The target is a VCBS repeat-containing protein from unclassified Candidatus Riflebacteria, or possibly one domain of it.

Target sequence: MKIITSALVLILTGFTTLAAQSPERSVIAELPHGKLVLERSIIPDGLAFNDRITLEQGNEAVEIFESEGRAIQQVIAEDLDGDGTSELLVQMDLGGSGGFREFELLQFKEGVYLPVWLDTGYVAGEASIADRDGSGQKRVYIQYADTEAEPQTEETAVFEFTGGTLQRVQGL

Starting nanobody, numbered sequentially along the chain: QLQLVESGGGLVQAGGSMRLSCAASGSVSEYFGGWHRQAPGKQRELVAAIKGEKTGYDDSVKGRFTISRDNTKNTVYLQMNSLKVEDTAVYYCARVKIGPNHGRYWGQGTQVTVSS

In silico complex, binder last:
């Protein structure tokens, strides 16, 4: 039986500094090649906090992602290219009042995750990964607000993994 | 290695204006650009973004700040008018590198101080 895990980490965005210096640690996924851990800590040199994702493999840990002032809201692990290892889709809030969100895709290669795609500027953007047409092909869906429409409308950007990255699916 | 150089910061009186510049020395997206700021003890927050022909602003700066881009100089600008003391922060340019090591890259930050 194949266990497909999507981890949802609810992280409050836009708040002031955390009062405590200790990192808040949570396990966001257990993958065949390691345990993904999210840590949020206060960085003394001018950042209120910074989010880090670590891949823990037995007694070793490798930092695979640093948000650099962006607040991680969720990480979705899915095998988008069918190679047997999950890609990671990282959803982040960019801070401030505008509700802008940004997405990065990380691909597992030779024991590490490397960034392969970024898109940004989605108001209230929320990602999901699904095989909605039953074809066996999973796609990335980003639902977001079109704040220039009256009334405001919900829109969806659709992407598929091809050529080593995500490509926008036209007409959807 | 991509380098982002912010310039134009400094001290300014409330009600004044200032223009920040962010020049990139390398292959960056001509499509994405942004300015973020971080006041002491606060989370870094988006101030203004440009994506293609669309621009977006934090509510606290709408009508006062304008982001623009000159791709012939590989530069993104932030025009800041009607500055308030609450605009005091370190301002960071954000660009997206294309090609190898794709991802978001940040400048070193430039201090903007608005005195009353």
């Amino acid at each position: 039986m194949k266990i497909i895990t999507s981890a949802l980490v609810l992280i409050l965005t836009g708040f002031t500094t955390l009062a405590a210096q200790s990192p808040e640690r949570s396990v966001i996924a257990e993958l065949p090649h390691g345990k993904l851990v999210l840590e949020r800590s206060i960085i003394p040199d001018g950042l209120a906090f910074n989010d880090r994702i670590t891949l823990e493999q037995g007694n070793e840990a490798v930092e695979i992602f640093e948000s650099e002032g962006r607040a991680i809201q969720q990480v979705i692990a899915e095998d988008l290219d069918g190679d047997g290892t999950s890609e990671l889709l990282v959803q982040m809030d960019l801070g401030g009042s505008g509700g802008f969100r940004e997405f990065e895709l990380l691909q597992f290669k030779e024991g590490v995750y490397l960034p392969v795609w970024l898109d940004t500027g989605y108001v209230a953007g929320e990602a999901s990964i699904a095989d909605r047409d039953g074809s066996g092909q999973k796609r990335v869906y980003i639902q977001y607000a079109d704040t220039e429409a009256e009334p405001q409308t919900e829109e969806t950007a659709v992407f598929e993994f091809t050529g080593g990255t995500l490509q926008r699916v036209q007409g959807l | 290695q991509l380098q982002l150089v912010e310039s134009g910061g400094g001290l300014v009186q409330a009600g004044g204006s200032m223009r920040l510049s962010c020049a990139a020395s390398g292959s960056v997206s001509e499509y994405f650009g942004g300015w973020h700021r971080q006041a002491p003890g606060k989370q870094r927050e988006l101030v203004a973004a440009i994506k293609g022909e669309k621009t977006g602003y934090d509510d606290s700066v709408k009508g006062r700040f304008t982001i623009s881009r000159d791709n012939t100089k590989n530069t993104v600008y932030l025009q800041m008018n009607s500055l308030k003391v609450e605009d005091t922060a370190v301002y960071y340019c954000a660009r997206v590198k294309i090609g190898p090591n794709h991802g978001r890259y940040w400048g070193q930050g430039t201090q903007v101080t608005v005195s009353s």

All structures and binding outcomes here are computed predictions, not measurements.

Problem 1. True or false: the G33M/K51Y variant is predicted to bind less tightly than the starting design.

Solution. False; predicted binding is far tighter, and both edits are carried forward. In CDR2, K51 forms a salt bridge with target D119 and a hydrogen bond to the target's T120 backbone. Y51 has no lasting contact, nor does either residue at CDR1 position 33. The pose shifts: binder F32, K54 and V96 gain packing against target G121, E148 and T120 respectively, while binder W106 loses its packing against target E68. The new fit may explain the gain, but neither edit can be credited alone.

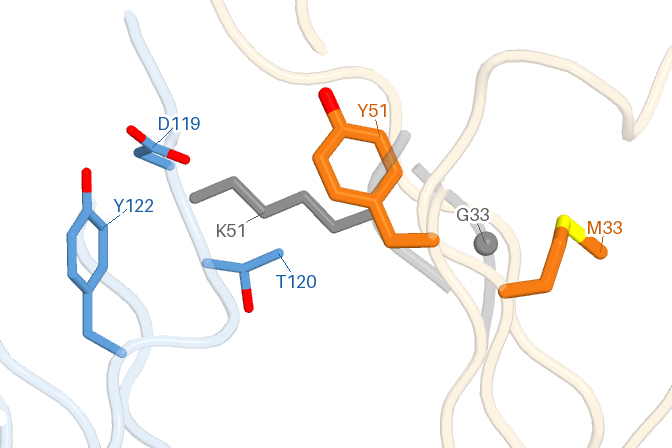
G33M/K51Y with target D119, T120 and Y122; old side chains are gray, new ones orange and target residues blue. In every panel, a dashed line is a polar contact in that particular model; a bond that most other predictions lack is treated as absent in the text.

Problem 2. How would you characterise the impact of R104N on the bound state?

Solution. The modelled bound state is greatly destabilised. In CDR3, R104 forms a salt bridge with target E102, despite lying near the positive target R70. The variant cannot be placed reliably, perhaps because short, neutral asparagine cannot replace that bridge.

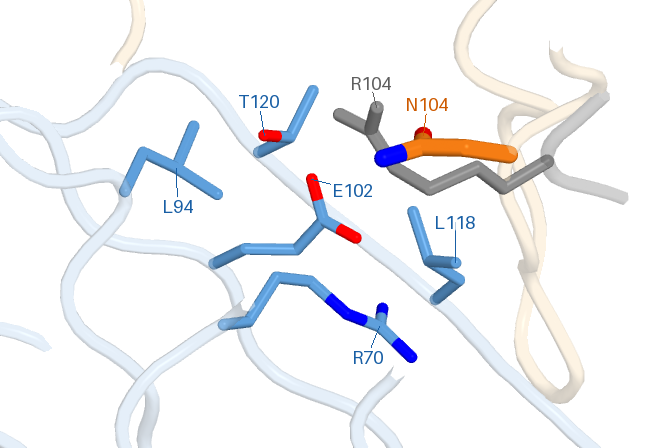
R104N overlaid on the earlier pose, with target R70, L94, E102, L118 and T120.

Problem 3. Which direction does binding move with G56N/G99V?

Solution. Sharply downward, in the prediction. In CDR2, N56 rests against target F100, which glycine only grazes. In CDR3, however, V99 loses the backbone hydrogen bond that G99 makes with target L118. That loss is a plausible cause, though this round does not separate the edits.

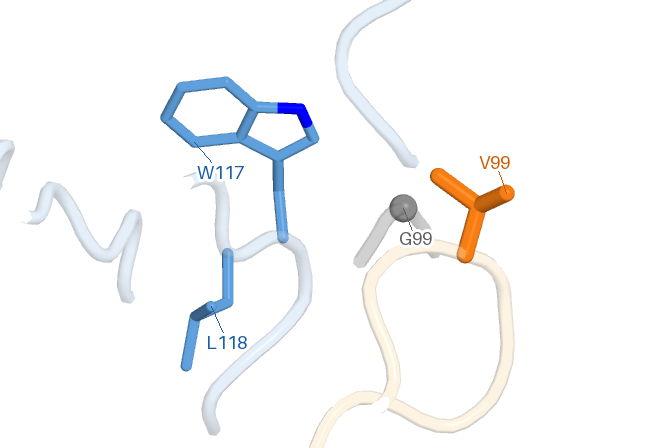
G99V with target W117 and L118.

Problem 4. Does N101V weaken binding?

Solution. Yes, predicted binding weakens. In CDR3, N101 has no persistent contact, and valine only brushes target V116. The contacts do not explain the decline.

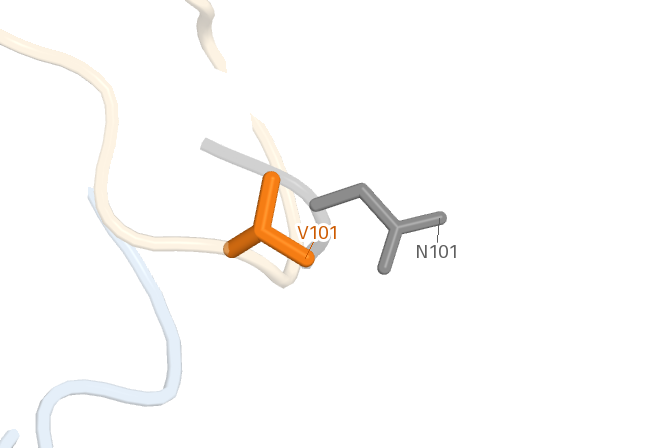
N101V, with no target residue close enough to draw.

Problem 5. Is this binder improved by H102P?

Solution. It appears so: predicted binding improves, and this becomes the best design so far. Both CDR3 residues lie against target P115, V116, W117 and L118, while binder V96 loses its packing against target T120. Proline restricts the backbone, so it may hold the loop in a shape that suits this strand.

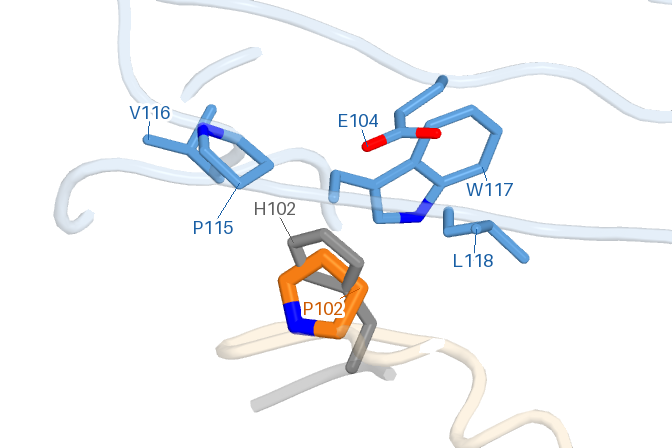
H102P with target P115, V116, W117 and L118.

Problem 6. True or false: the I98Q variant is predicted to bind less tightly than the best design so far.

Solution. True, far less tightly in the model. In CDR3, I98 sits against target L118 and D119, and with glutamine no dependable pose emerges. A neutral, polar side chain probably gives up hydrophobic packing without enough in return.

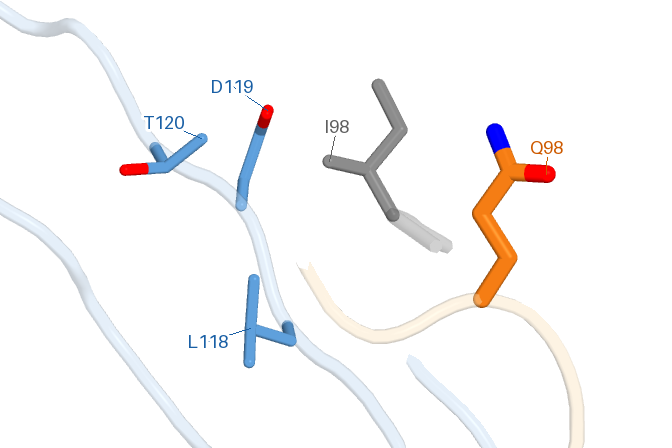
I98Q overlaid on the earlier pose, with target L118, D119 and T120.

Problem 7. How would you characterise the impact of I98R/N101S on the bound state?

Solution. The modelled bound state is essentially unaltered, and the edits are not kept. Binder R98 trades isoleucine's contacts for a salt bridge with target D119 and packing against target T120, which may be an even exchange. Binder S101, like asparagine, only skims target V116.

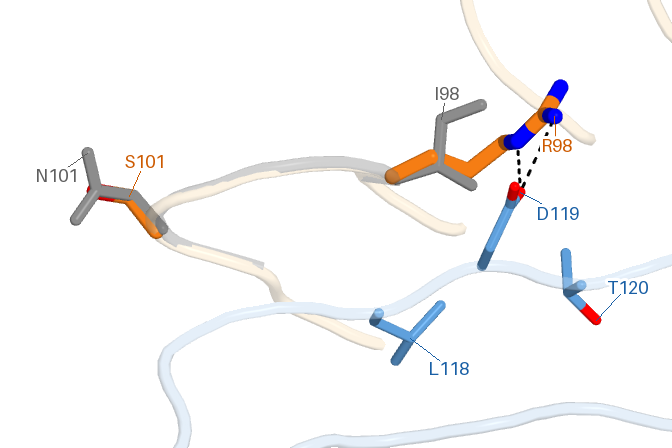
I98R/N101S with target L118, D119 and T120.

Problem 8. Which direction does binding move with R104Y?

Solution. Predicted binding falls steeply, and the variant has no trustworthy pose. Tyrosine is large but cannot form arginine's salt bridge with target E102. Together with R104N, this suggests that the position needs positive charge and that bulk is not enough.

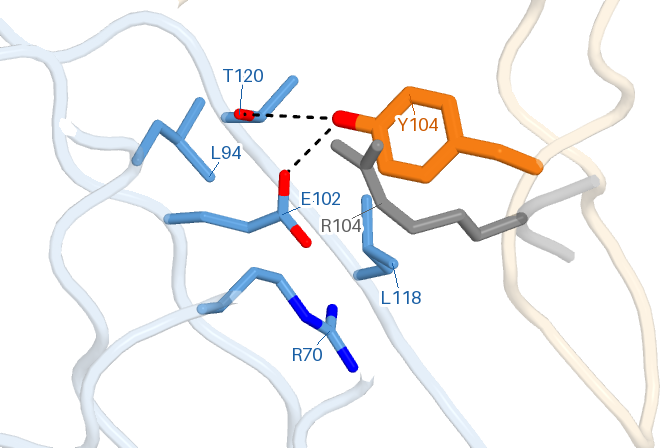
R104Y with target R70, L94, E102, L118 and T120.

Problem 9. Does Y57M weaken binding?

Solution. No, predicted binding looks unaffected, and Y57 stays. Either CDR2 side chain makes only glancing contact with target F100, so little seems to depend on the choice.

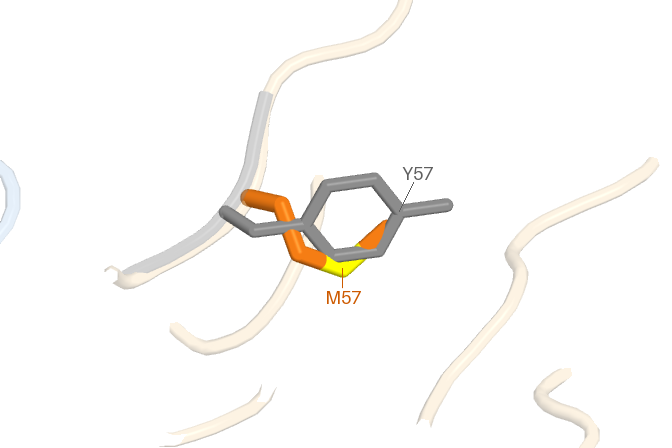
Y57M, with no target residue close enough to draw.

Problem 10. Is this binder improved by N101S alone?

Solution. It appears not; predicted binding hardly changes, and N101 stays. The faint contact with target V116 persists, and a backbone hydrogen bond between binder R44 and target G69 disappears at no evident cost. This suggests that I98R is also roughly neutral in round 7.

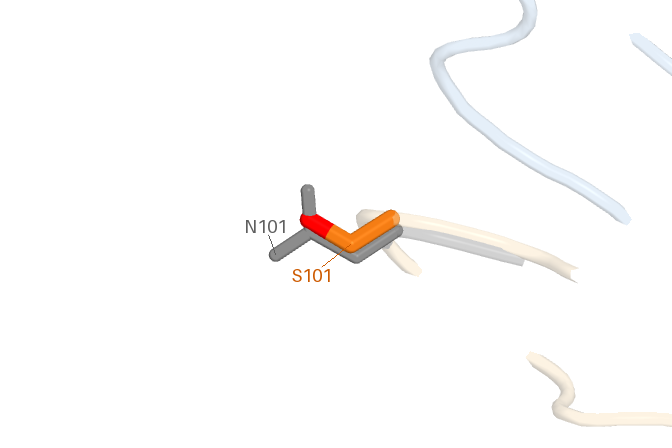
N101S, with no target residue close enough to draw.

Problem 11. True or false: the D58Q/P102A variant is predicted to bind less tightly than the best design so far.

Solution. True, by a wide predicted margin. In CDR2, D58 nestles against target G96 and S97, hydrogen bonding to the S97 side chain and the S97 and G98 backbones. Glutamine merely grazes G96. Binder A102 keeps target W117 and L118 but loses P115 and V116. Either edit, or both, could be responsible.

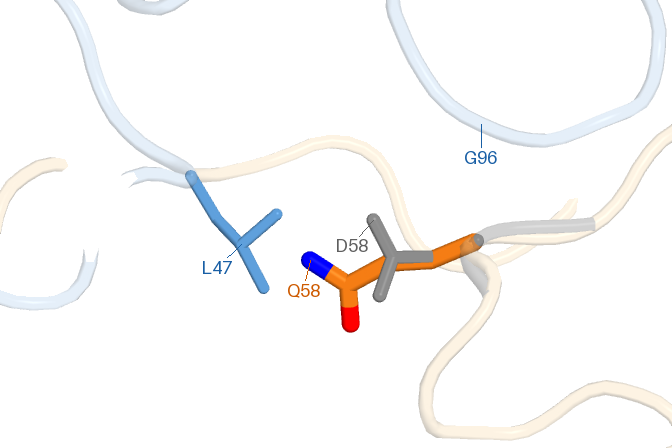
D58Q with target L47 and G96, the old binder overlaid on the new pose.

Problem 12. How would you characterise the impact of D58A/G99R on the bound state?

Solution. The modelled bound state is strongly destabilised, with no reliable pose. Alanine cannot make D58's side-chain hydrogen bonds to the target loop, and arginine may disturb G99's backbone pairing with target L118. Their separate effects are unknown.

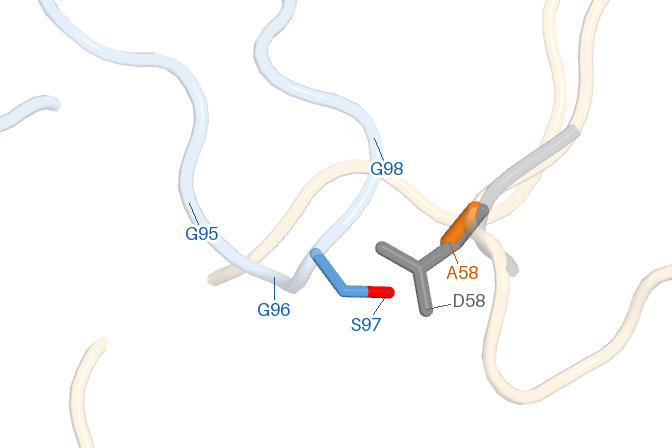
D58A overlaid on the earlier pose, with target G95, G96, S97 and G98.

Problem 13. Which direction does binding move with G99F?

Solution. Far downward, as computed. F99 reaches target T165 but loses the backbone hydrogen bond with target L118. Binder D58, I98 and P100 lose packing against target G96, D119 and T165 respectively, although binder V96 regains target T120. This single edit suggests that glycine's small size or flexibility lets the backbones meet, consistent with rounds 3 and 12.

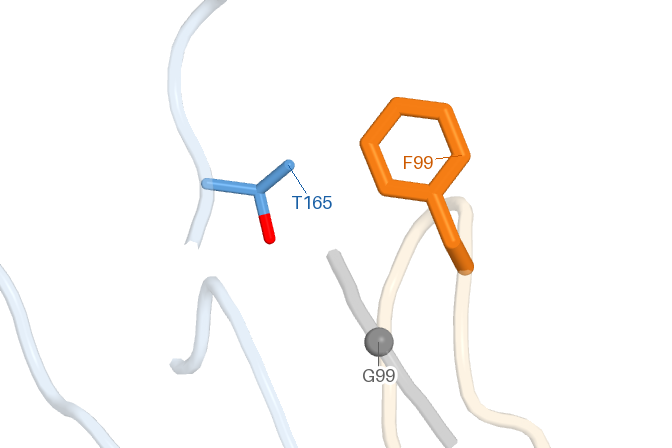
G99F with target T165, the old binder overlaid on the new pose.

Problem 14. Does F32T weaken binding?

Solution. Yes, predicted binding is much weaker. In CDR1, F32 lies against target T120 and G121. Threonine keeps T120 and adds a hydrogen bond to target E102, but loses G121. Binder Q43 and D58 also lose packing against target F49 and G96, and binder R44 loses its backbone bond to target G69. The aromatic ring may help seat the whole nanobody.

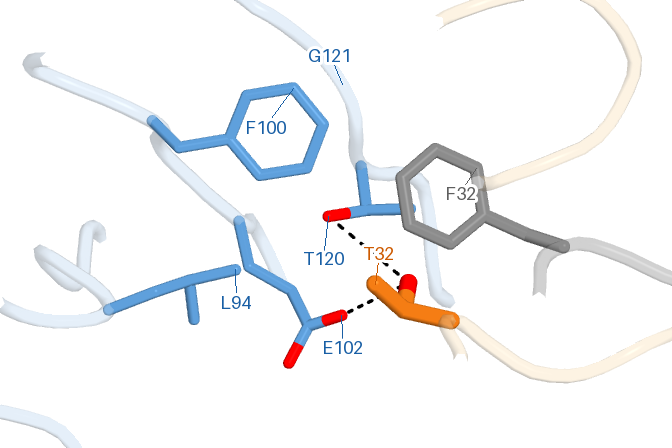
F32T with target L94, F100, E102, T120 and G121.

Problem 15. Is this binder improved by K97D?

Solution. It appears so: predicted binding strengthens, and the edit is kept. Either CDR3 residue only brushes target L118. Binder V96 regains packing against target T120, while binder Q43 and R44 lose hydrogen bonds to the backbones of target D93 and G69. These contacts do not clearly explain the gain, so the charge reversal may act indirectly.

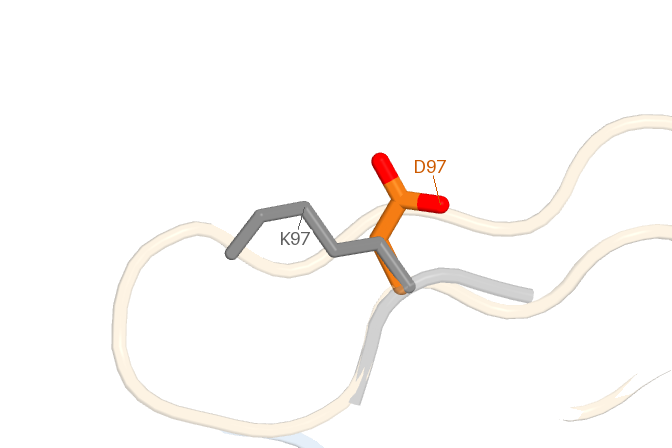
K97D, with no target residue close enough to draw.

The best design overall carries G33M/K51Y/K97D/H102P. Its interface is modelled with confidence, and its predicted binding is far better than that of the start.

Final sequence: QLQLVESGGGLVQAGGSMRLSCAASGSVSEYFMGWHRQAPGKQRELVAAIYGEKTGYDDSVKGRFTISRDNTKNTVYLQMNSLKVEDTAVYYCARVDIGPNPGRYWGQGTQVTVSS

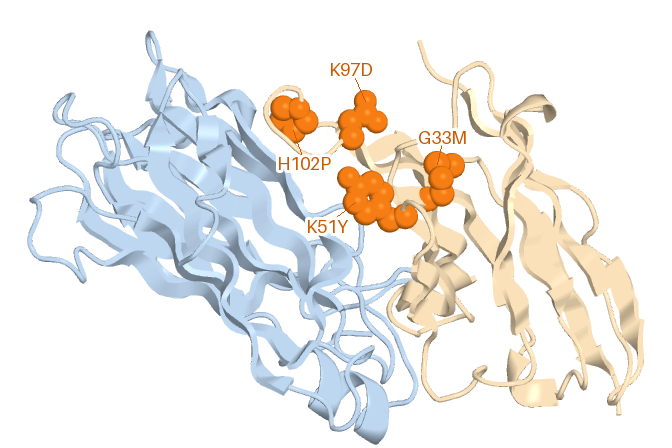
The final complex, with the target pale blue, the binder pale orange and side chains that differ from the start as orange spheres.

Against this target, the predictions favor a CDR3 that fits closely along the target strand from P115 to G121. That means hydrophobic V96 and I98 for packing, glycine at 99 for backbone pairing, and proline at 102, with aromatic F32 from CDR1 covering the strand's end. Arginine also appears acceptable at 98, where it pairs with target D119. Binder R104 supplies a long, positive side chain for target E102.

At the target's loop from L94 to G98, the predictions favor keeping binder D58 as a short hydrogen-bond acceptor, alongside framework contacts from E45, L46 and D59 that no round tests. They also favor binder D97 and the M33 and Y51 pair, despite little direct contact. They disfavor neutral replacements at binder position 104, bulky residues at 99, glutamine at 98, threonine at 32 and valine at 101.